How can a small helical protein cover a patch of oily side chains while also satisfying the polar groups within it and the glutamates around it? That is the problem posed by this site on a DUF3805 domain-containing protein from Planctomycetota, where a helix lies beside a sheet and its loops.

The target sequence is: MVAQFEEAGVRFKYPENWRLEREENESGWTVSVHSPETAFLMLCLREDMPRTDEMAETALEALREEYPDLEAEDCVDSLAGQPAIGHDIRFFSFDLTNTCWTRSFYSTQGTVLLLCQFNDLETDRNEPVLRAICASLEVENE

The starting design, a 70-residue minibinder with three helices, is: MSKEEQKRKKKLYKVLKKEFKKFLKRKGIDVDADKYKKSYAEVIENLNIDRLKAFFEALKTMLIIKKAFQ

Co-folded model of the target and the binder:
Amino acid sequence: MVAQFEEAGVRFKYPENWRLEREENESGWTVSVHSPETAFLMLCLREDMPRTDEMAETALEALREEYPDLEAEDCVDSLAGQPAIGHDIRFFSFDLTNTCWTRSFYSTQGTVLLLCQFNDLETDRNEPVLRAICASLEVENE
Amino acid sequence: MSKEEQKRKKKLYKVLKKEFKKFLKRKGIDVDADKYKKSYAEVIENLNIDRLKAFFEALKTMLIIKKAFQ
């Protein structure tokens, strides 16, 4: 019923019926898990260790370029026992409100950006699943 | 899904795919169609027409973030 992803000391559990994708890039990698509908979680790791506020701002500005009317609230949080900063983002597209959570934190192998997105058609079904995936997140400290 | 709903879904899909291709060109995103071809076909086949727009929207945001962190 549950699958697990683990790389570079970052690990999380996700539903077996969600589809996992992974890509390498110049400075790290990106993994995403996709519900059978449209909700997804993405985790990007940058080995060049940008600051967490820079990671969060990069994601916010990239989204704002496409959705200039998005609303964002600054968030300070805790994930896997790590301090995390980012935004709670909402934007309207195709007559739907989309919710996007971003959280950035350090790991021993890089700076992580975690992003979760779902729309108002899927809130009851997929928001709890995304929260459970986030709660399963573990990060190596050493 | 009725026969008429299936036809409307196919027409909408063609429009959304065309707009998605324009988005990719505008952002300079090179998506390997073979990598996503099988997964997209299965997901799209199972989505109802009301969810198809949301699916392409989710793809856009995922790709926006992937490009920002490449």

Structures and outcomes alike are computed, not measured, with each effect inferred by comparing predicted interfaces. Every swap is in the binder, and each round is judged against the incumbent, the best design so far.

What happens with E57D+F69M? In the binder's third helix, E57 hydrogen-bonds to target Y67 and S93, while F69 sits in a pocket of target C44, M55, T58, A59 and L113. The pair ranks better and becomes the incumbent. D57 bonds to target S93 and N98, and M69 fills the same pocket while adding a backbone hydrogen bond with target R46. A shorter acid and a more flexible pocket residue may fit more easily, but neither can be credited alone.

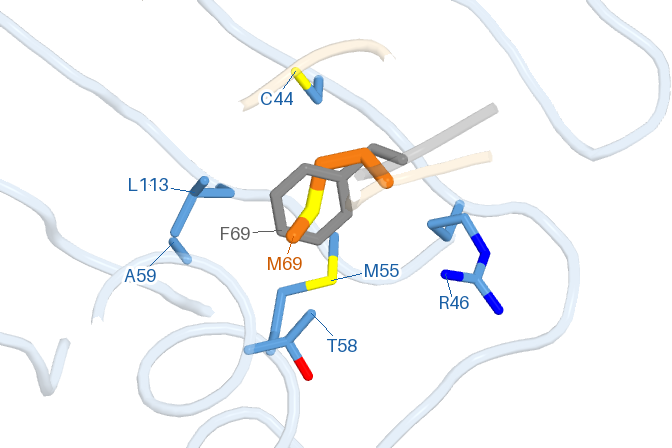
F69M, with the old side chain gray, the new one orange, and target C44, R46, M55, T58, A59 and L113 blue. These views use one predicted model apiece and draw its polar contacts as dashes; the text follows the consensus of the predictions, so the two can differ.

How does F55L fare? Binder F55, also in the third helix, only grazes target T38. Predicted binding is unchanged, so the incumbent stays. Leucine rests more fully against T38, but that contact seems to count for little.

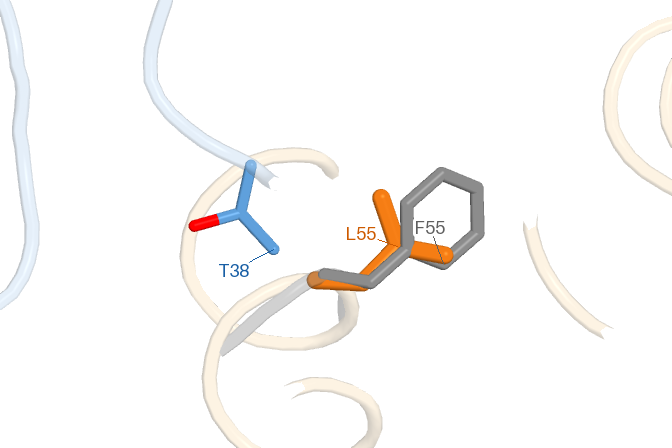
F55L beside target T38.

What about the combination R51Q+F55L? Binder R51, early in the third helix, forms salt bridges with target E37 and E122 and touches L121, while F55 skims target T38. The result is a predicted gain, and both swaps carry forward. Q51 hydrogen-bonds to target E37, and L55 meets target T38. Since F55L alone makes no difference, replacing the arginine probably matters, by itself or together with the leucine. Its removal may make room for binder D50, which now reaches target L121.

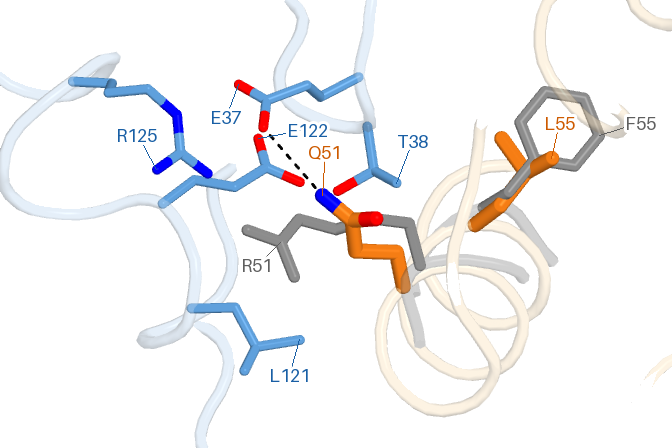
R51Q+F55L with target E37, T38, L121, E122 and R125.

What do the rings of K66F+A68H do at that helix's far end? Binder K66 pairs with target E23 and touches T30 and M42; binder A68 brushes target R46, T58 and A62. The variant ranks about level and is set aside. F66 lies against target E23 and T30, and H68 against target A62, so new packing may offset the lost salt bridge.

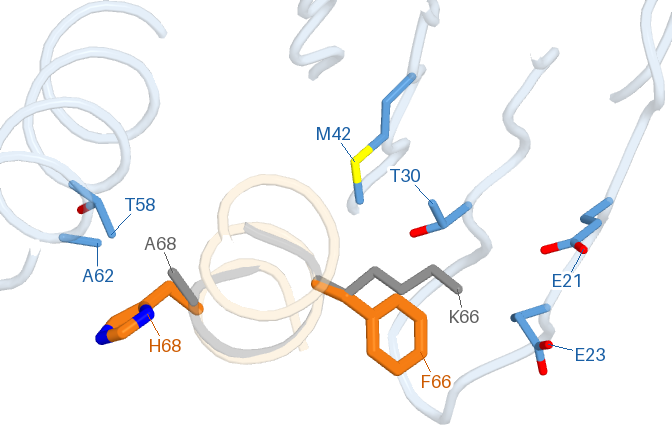
K66F+A68H with target E21, E23, T30, M42, T58 and A62.

Does N46G matter? Binder N46, in the second helix, has no lasting contact with the target. The ranking hardly moves, and asparagine stays. Glycine finds no partner either, consistent with a position outside the interface.

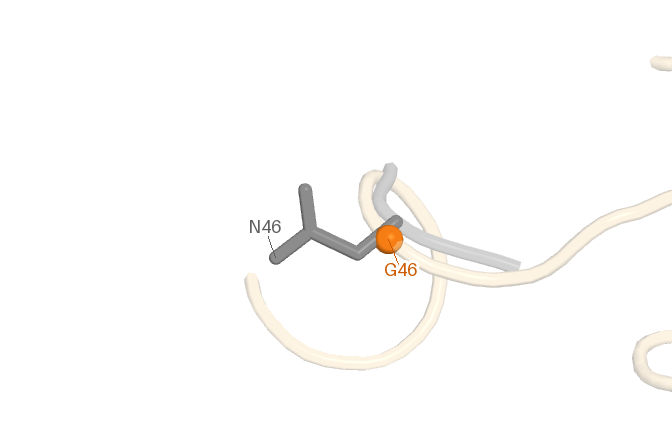
N46G, with no target residue near enough to draw.

How does the middle of the interface respond to T61N? Binder T61 hydrogen-bonds to target Q117 and nestles against F40, L63 and L115. There is no predicted gain or loss, and the incumbent holds. Asparagine gives up target F40 and L115 but keeps L63 and the Q117 bond, which may be enough.

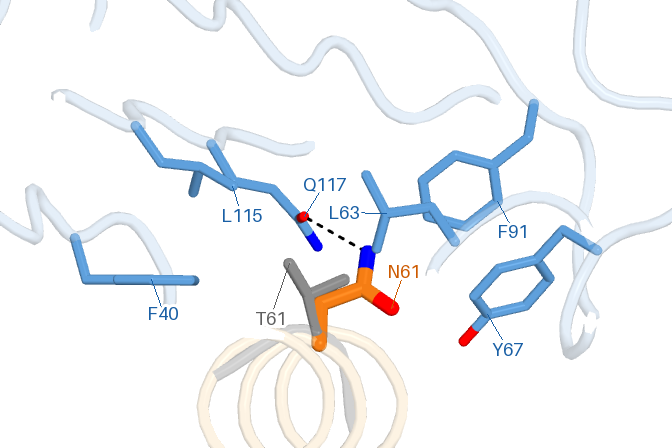
T61N among target F40, L63, Y67, F91, L115 and Q117.

What follows when Q51G removes a side chain? Binder Q51 hydrogen-bonds to target E37. Predicted binding stays about the same, and glutamine is retained. Glycine loses the bond and only brushes target T38 and L121. This suggests that the earlier gain owes more to losing arginine than to acquiring glutamine.

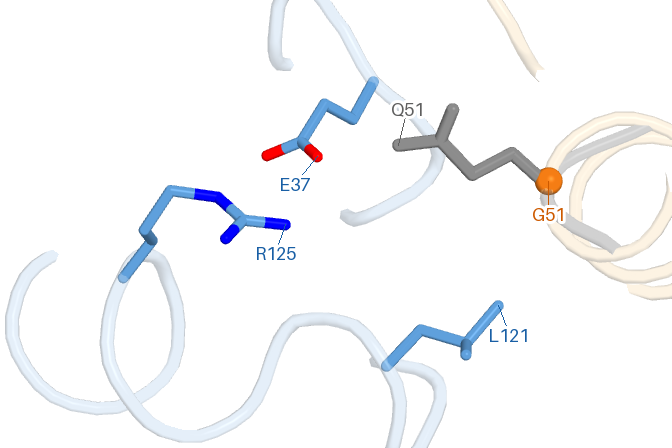
Q51G near target E37, L121 and R125.

And when A54Q lengthens one? Binder A54, in the third helix, sits against target T38 and N119. The swap is computed to be unfavorable and is dropped. Glutamine adds a hydrogen bond to target N119 and contact with L96, but binder D57 loses target Y67 and binder D50 loses target L121. The extra bulk probably costs its neighbors more than the new bond repays.

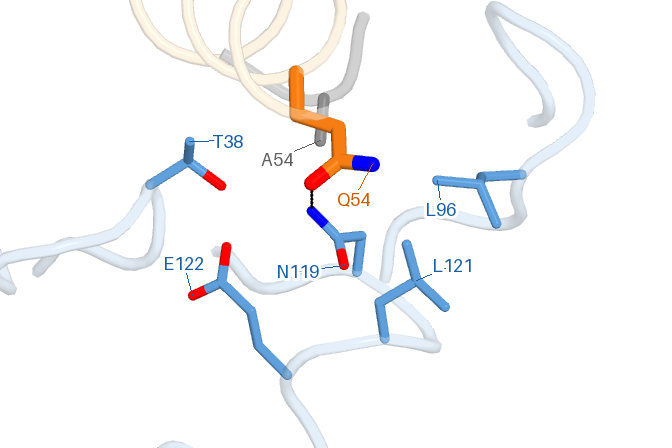
A54Q with target T38, L96, N119, L121 and E122.

Where does F56L+A58R land? In the same helix, F56 touches target F94 and A58 faces target F40. The pair ranks worse than the incumbent. L56 still reaches target F94, while R58 spreads across target H34, T38 and F40 and bonds to the E37 backbone. Binder D57 and K60 lose their packing against target Y67, and binder Y40 leaves target R19. Crowding by arginine is plausible, though the swaps are not tested apart.

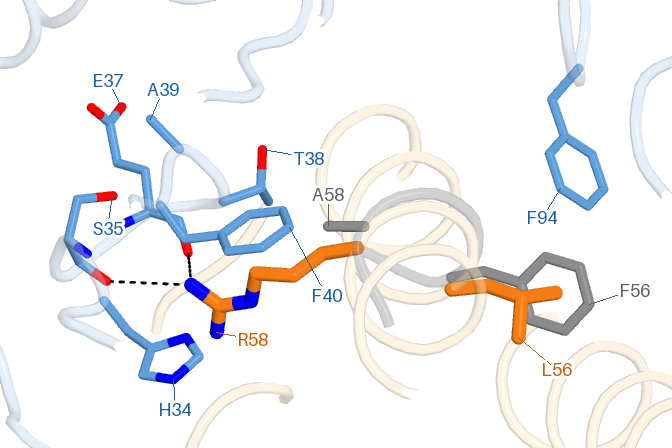
F56L+A58R with target H34, E37, T38, F40 and F94.

What comes of K35E+M62Q? Binder K35, in the second helix, hardly reaches target E23, while M62 in the third lies on target H34 and F40. Predicted binding is essentially unchanged, and neither swap is kept. E35 has no stable partner, and Q62 contacts target F40 and M42. The reversed charge may be too distant to matter, and glutamine may cover the sheet much as methionine does.

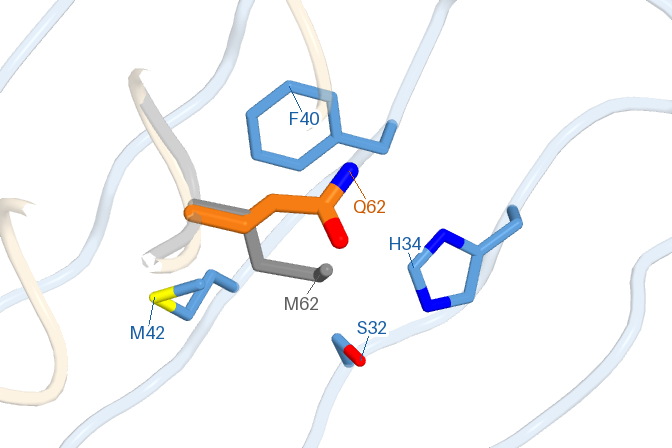
M62Q over target S32, H34, F40 and M42.

How does K27E+Y40N compare? Binder K27, in the first helix, forms salt bridges with target E65 and E66, and Y40, in the second, leans on target R19. This is a predicted loss, so the incumbent stands. E27 puts negative charge beside those glutamates, and N40 falls out of contact. Repulsion and lost packing are both likely costs, in unknown shares.

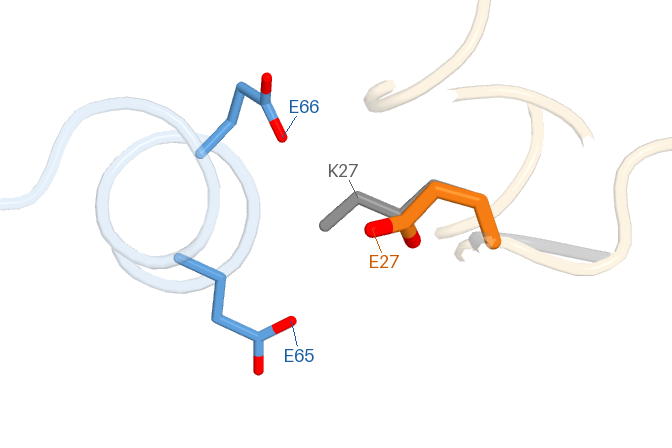
K27E facing target E65 and E66.

Is the binder sensitive to L47M? L47, in the loop before the third helix, lightly touches target P36, E37 and T38. The variant ranks alongside the incumbent without replacing it. Methionine makes similarly faint contact with target E37 and T38, so it seems to offer nothing extra.

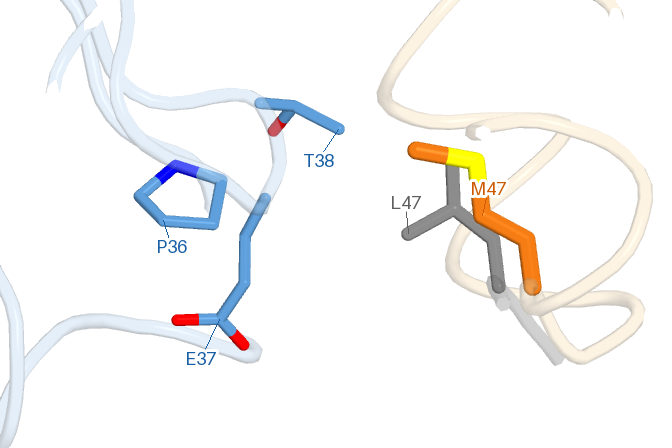
L47M near target P36, E37 and T38.

What does I64V change? Binder I64 meets the target helix at A62, L63 and E66. The swap is computed to be neutral, and isoleucine remains. Valine keeps only target E66, which suggests that this position has some packing to spare.

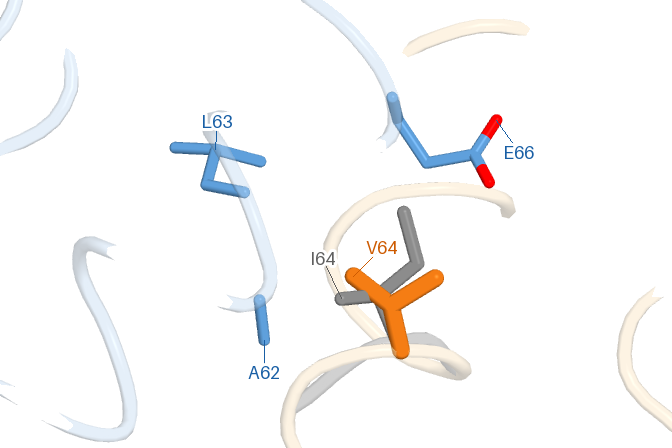
I64V against target A62, L63 and E66.

What is the effect of L55T+I65L? Binder L55 rests on target T38, and I65 reaches between the target's helix and sheet to M42, A59, L63 and L115. Predicted binding is reduced, and the pair is discarded. T55 scarcely meets target T38, while L65 trades target L63 for C44 and L113. Leucine's different branching may suit the groove less well, but the threonine could also be responsible.

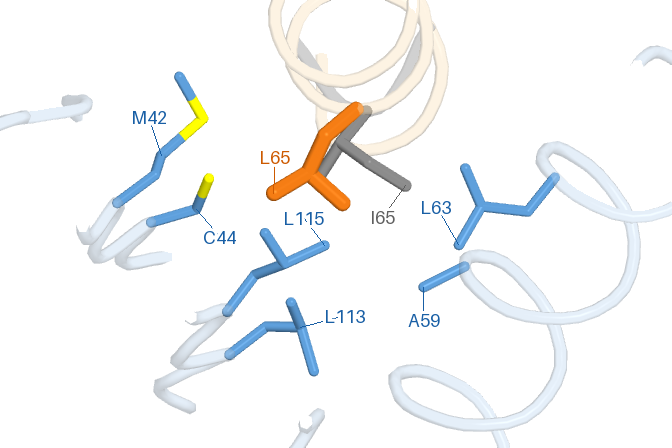
I65L among target M42, C44, A59, L63, L113 and L115.

How does L16V+D57T rank? Binder L16, in the first helix, touches target F94; binder D57 hydrogen-bonds to target Y67 and S93 and lies against Y67, F91 and F94. It ranks far worse, and neither swap survives. V16 still touches target F94. T57 keeps the bond to target S93 but loses Y67, which now bonds to binder T61, and nearby packing against target F94 and N119 thins. Losing aspartate's polar network is the likelier cause, although valine cannot be excluded.

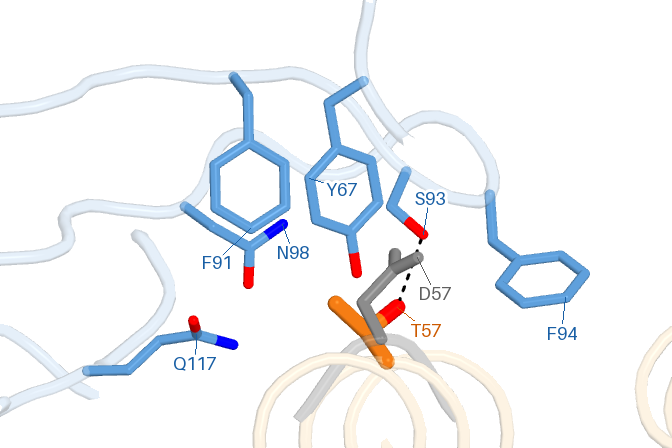
D57T with target Y67, F91, S93, F94, N98 and Q117.

What about K66Y+M69Q? Binder K66 has its salt bridge to target E23, and M69 occupies the pocket around target C44, M55 and L113. Predicted binding holds steady, as does the incumbent. Y66 lies on target E23 and T30 and bonds to the E24 backbone, while Q69 bonds to target R46 and the M55 backbone. These hydrogen bonds may compensate for the lost salt bridge and nonpolar contact.

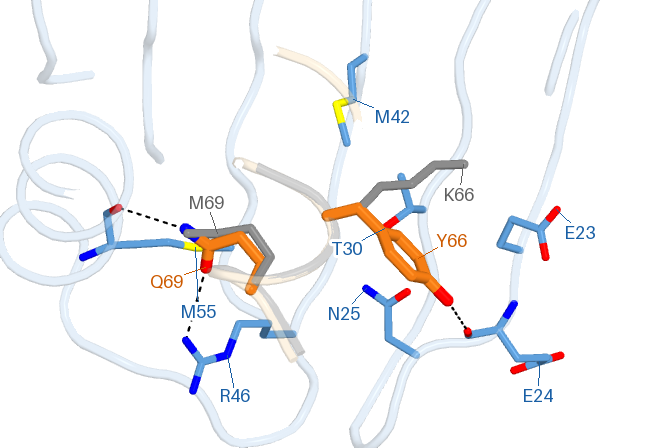
K66Y+M69Q with target E23, E24, N25, T30, M42, R46 and M55.

What does a larger ring do in Y40W? Binder Y40 lies against target R19. The swap brings a predicted loss and is not kept. Tryptophan makes only glancing contact with target R19, E21 and H34, perhaps because it cannot settle where tyrosine does.

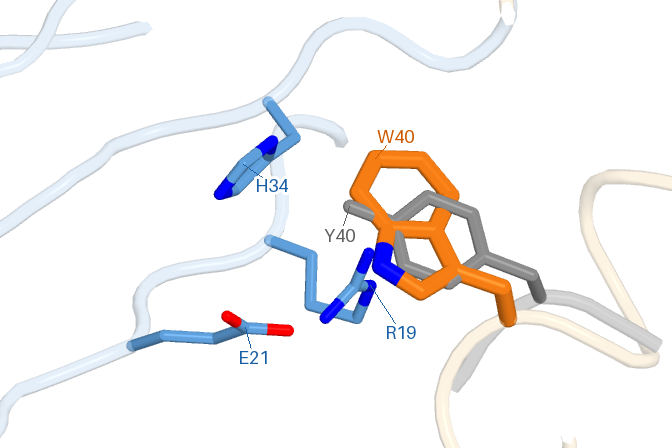
Y40W near target R19, E21 and H34.

Does K37L make a difference? Binder K37, in the second helix, has no persistent target contact. Predicted binding is improved, and this variant becomes the incumbent. Leucine has no steady partner either, so its own contacts do not explain the result. The effect may be indirect, since binder V43, L47 and M62 now settle against target P36, T38 and M42, respectively, though binder F56 and K60 lose target F94 and Y67.

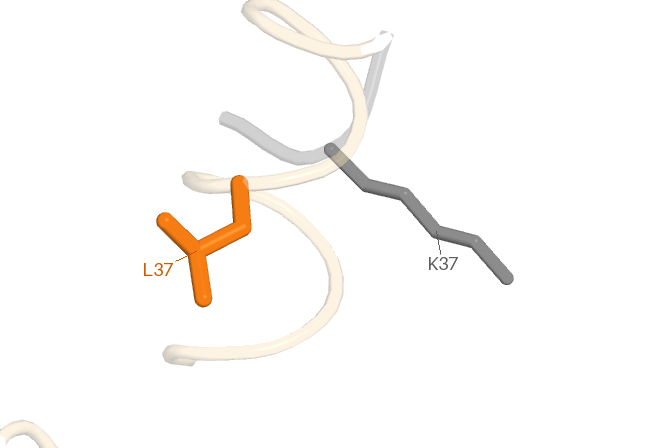
K37L, with no target residue close enough to show.

The best design overall carries K37L+R51Q+F55L+E57D+F69M and ranks far better than the start: MSKEEQKRKKKLYKVLKKEFKKFLKRKGIDVDADKYLKSYAEVIENLNIDQLKALFDALKTMLIIKKAMQ

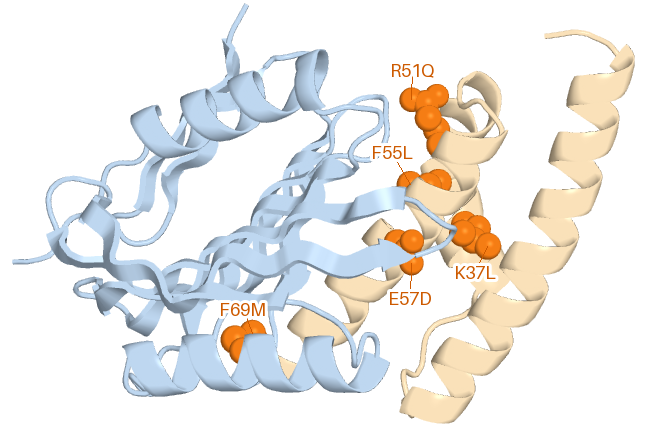
The final complex, with the target pale blue, the binder pale orange, and side chains that differ from the start as orange spheres.

What, then, does this target want from a binder? The predictions favor a helix that lays nonpolar side chains between the target's helix and sheet, here binder M62, I64, I65 and M69, with T61 bonding to target Q117. They favor aspartate at binder position 57, bonded to target Y67 and S93, and small residues at 54 and 58, where the helix passes close to target T38 and F40. Around this core, binder R26, K27 and K60 supply positive charge to the acidic patch of target E65 and E66, and binder Y40 covers target R19.

Some binder positions appear flexible: 51 accepts glutamine or glycine, 61 asparagine and 64 valine, while in paired swaps 62 and 69 accept glutamine and 66 an aromatic ring. Leucine is favored over lysine at 37, outside direct contact. The predictions argue against glutamine at 54, tryptophan at 40 and probably arginine at 51. With less certainty, because the swaps come in pairs, they also discourage threonine at 57, arginine at 58, leucine at 65 and an acid at 27.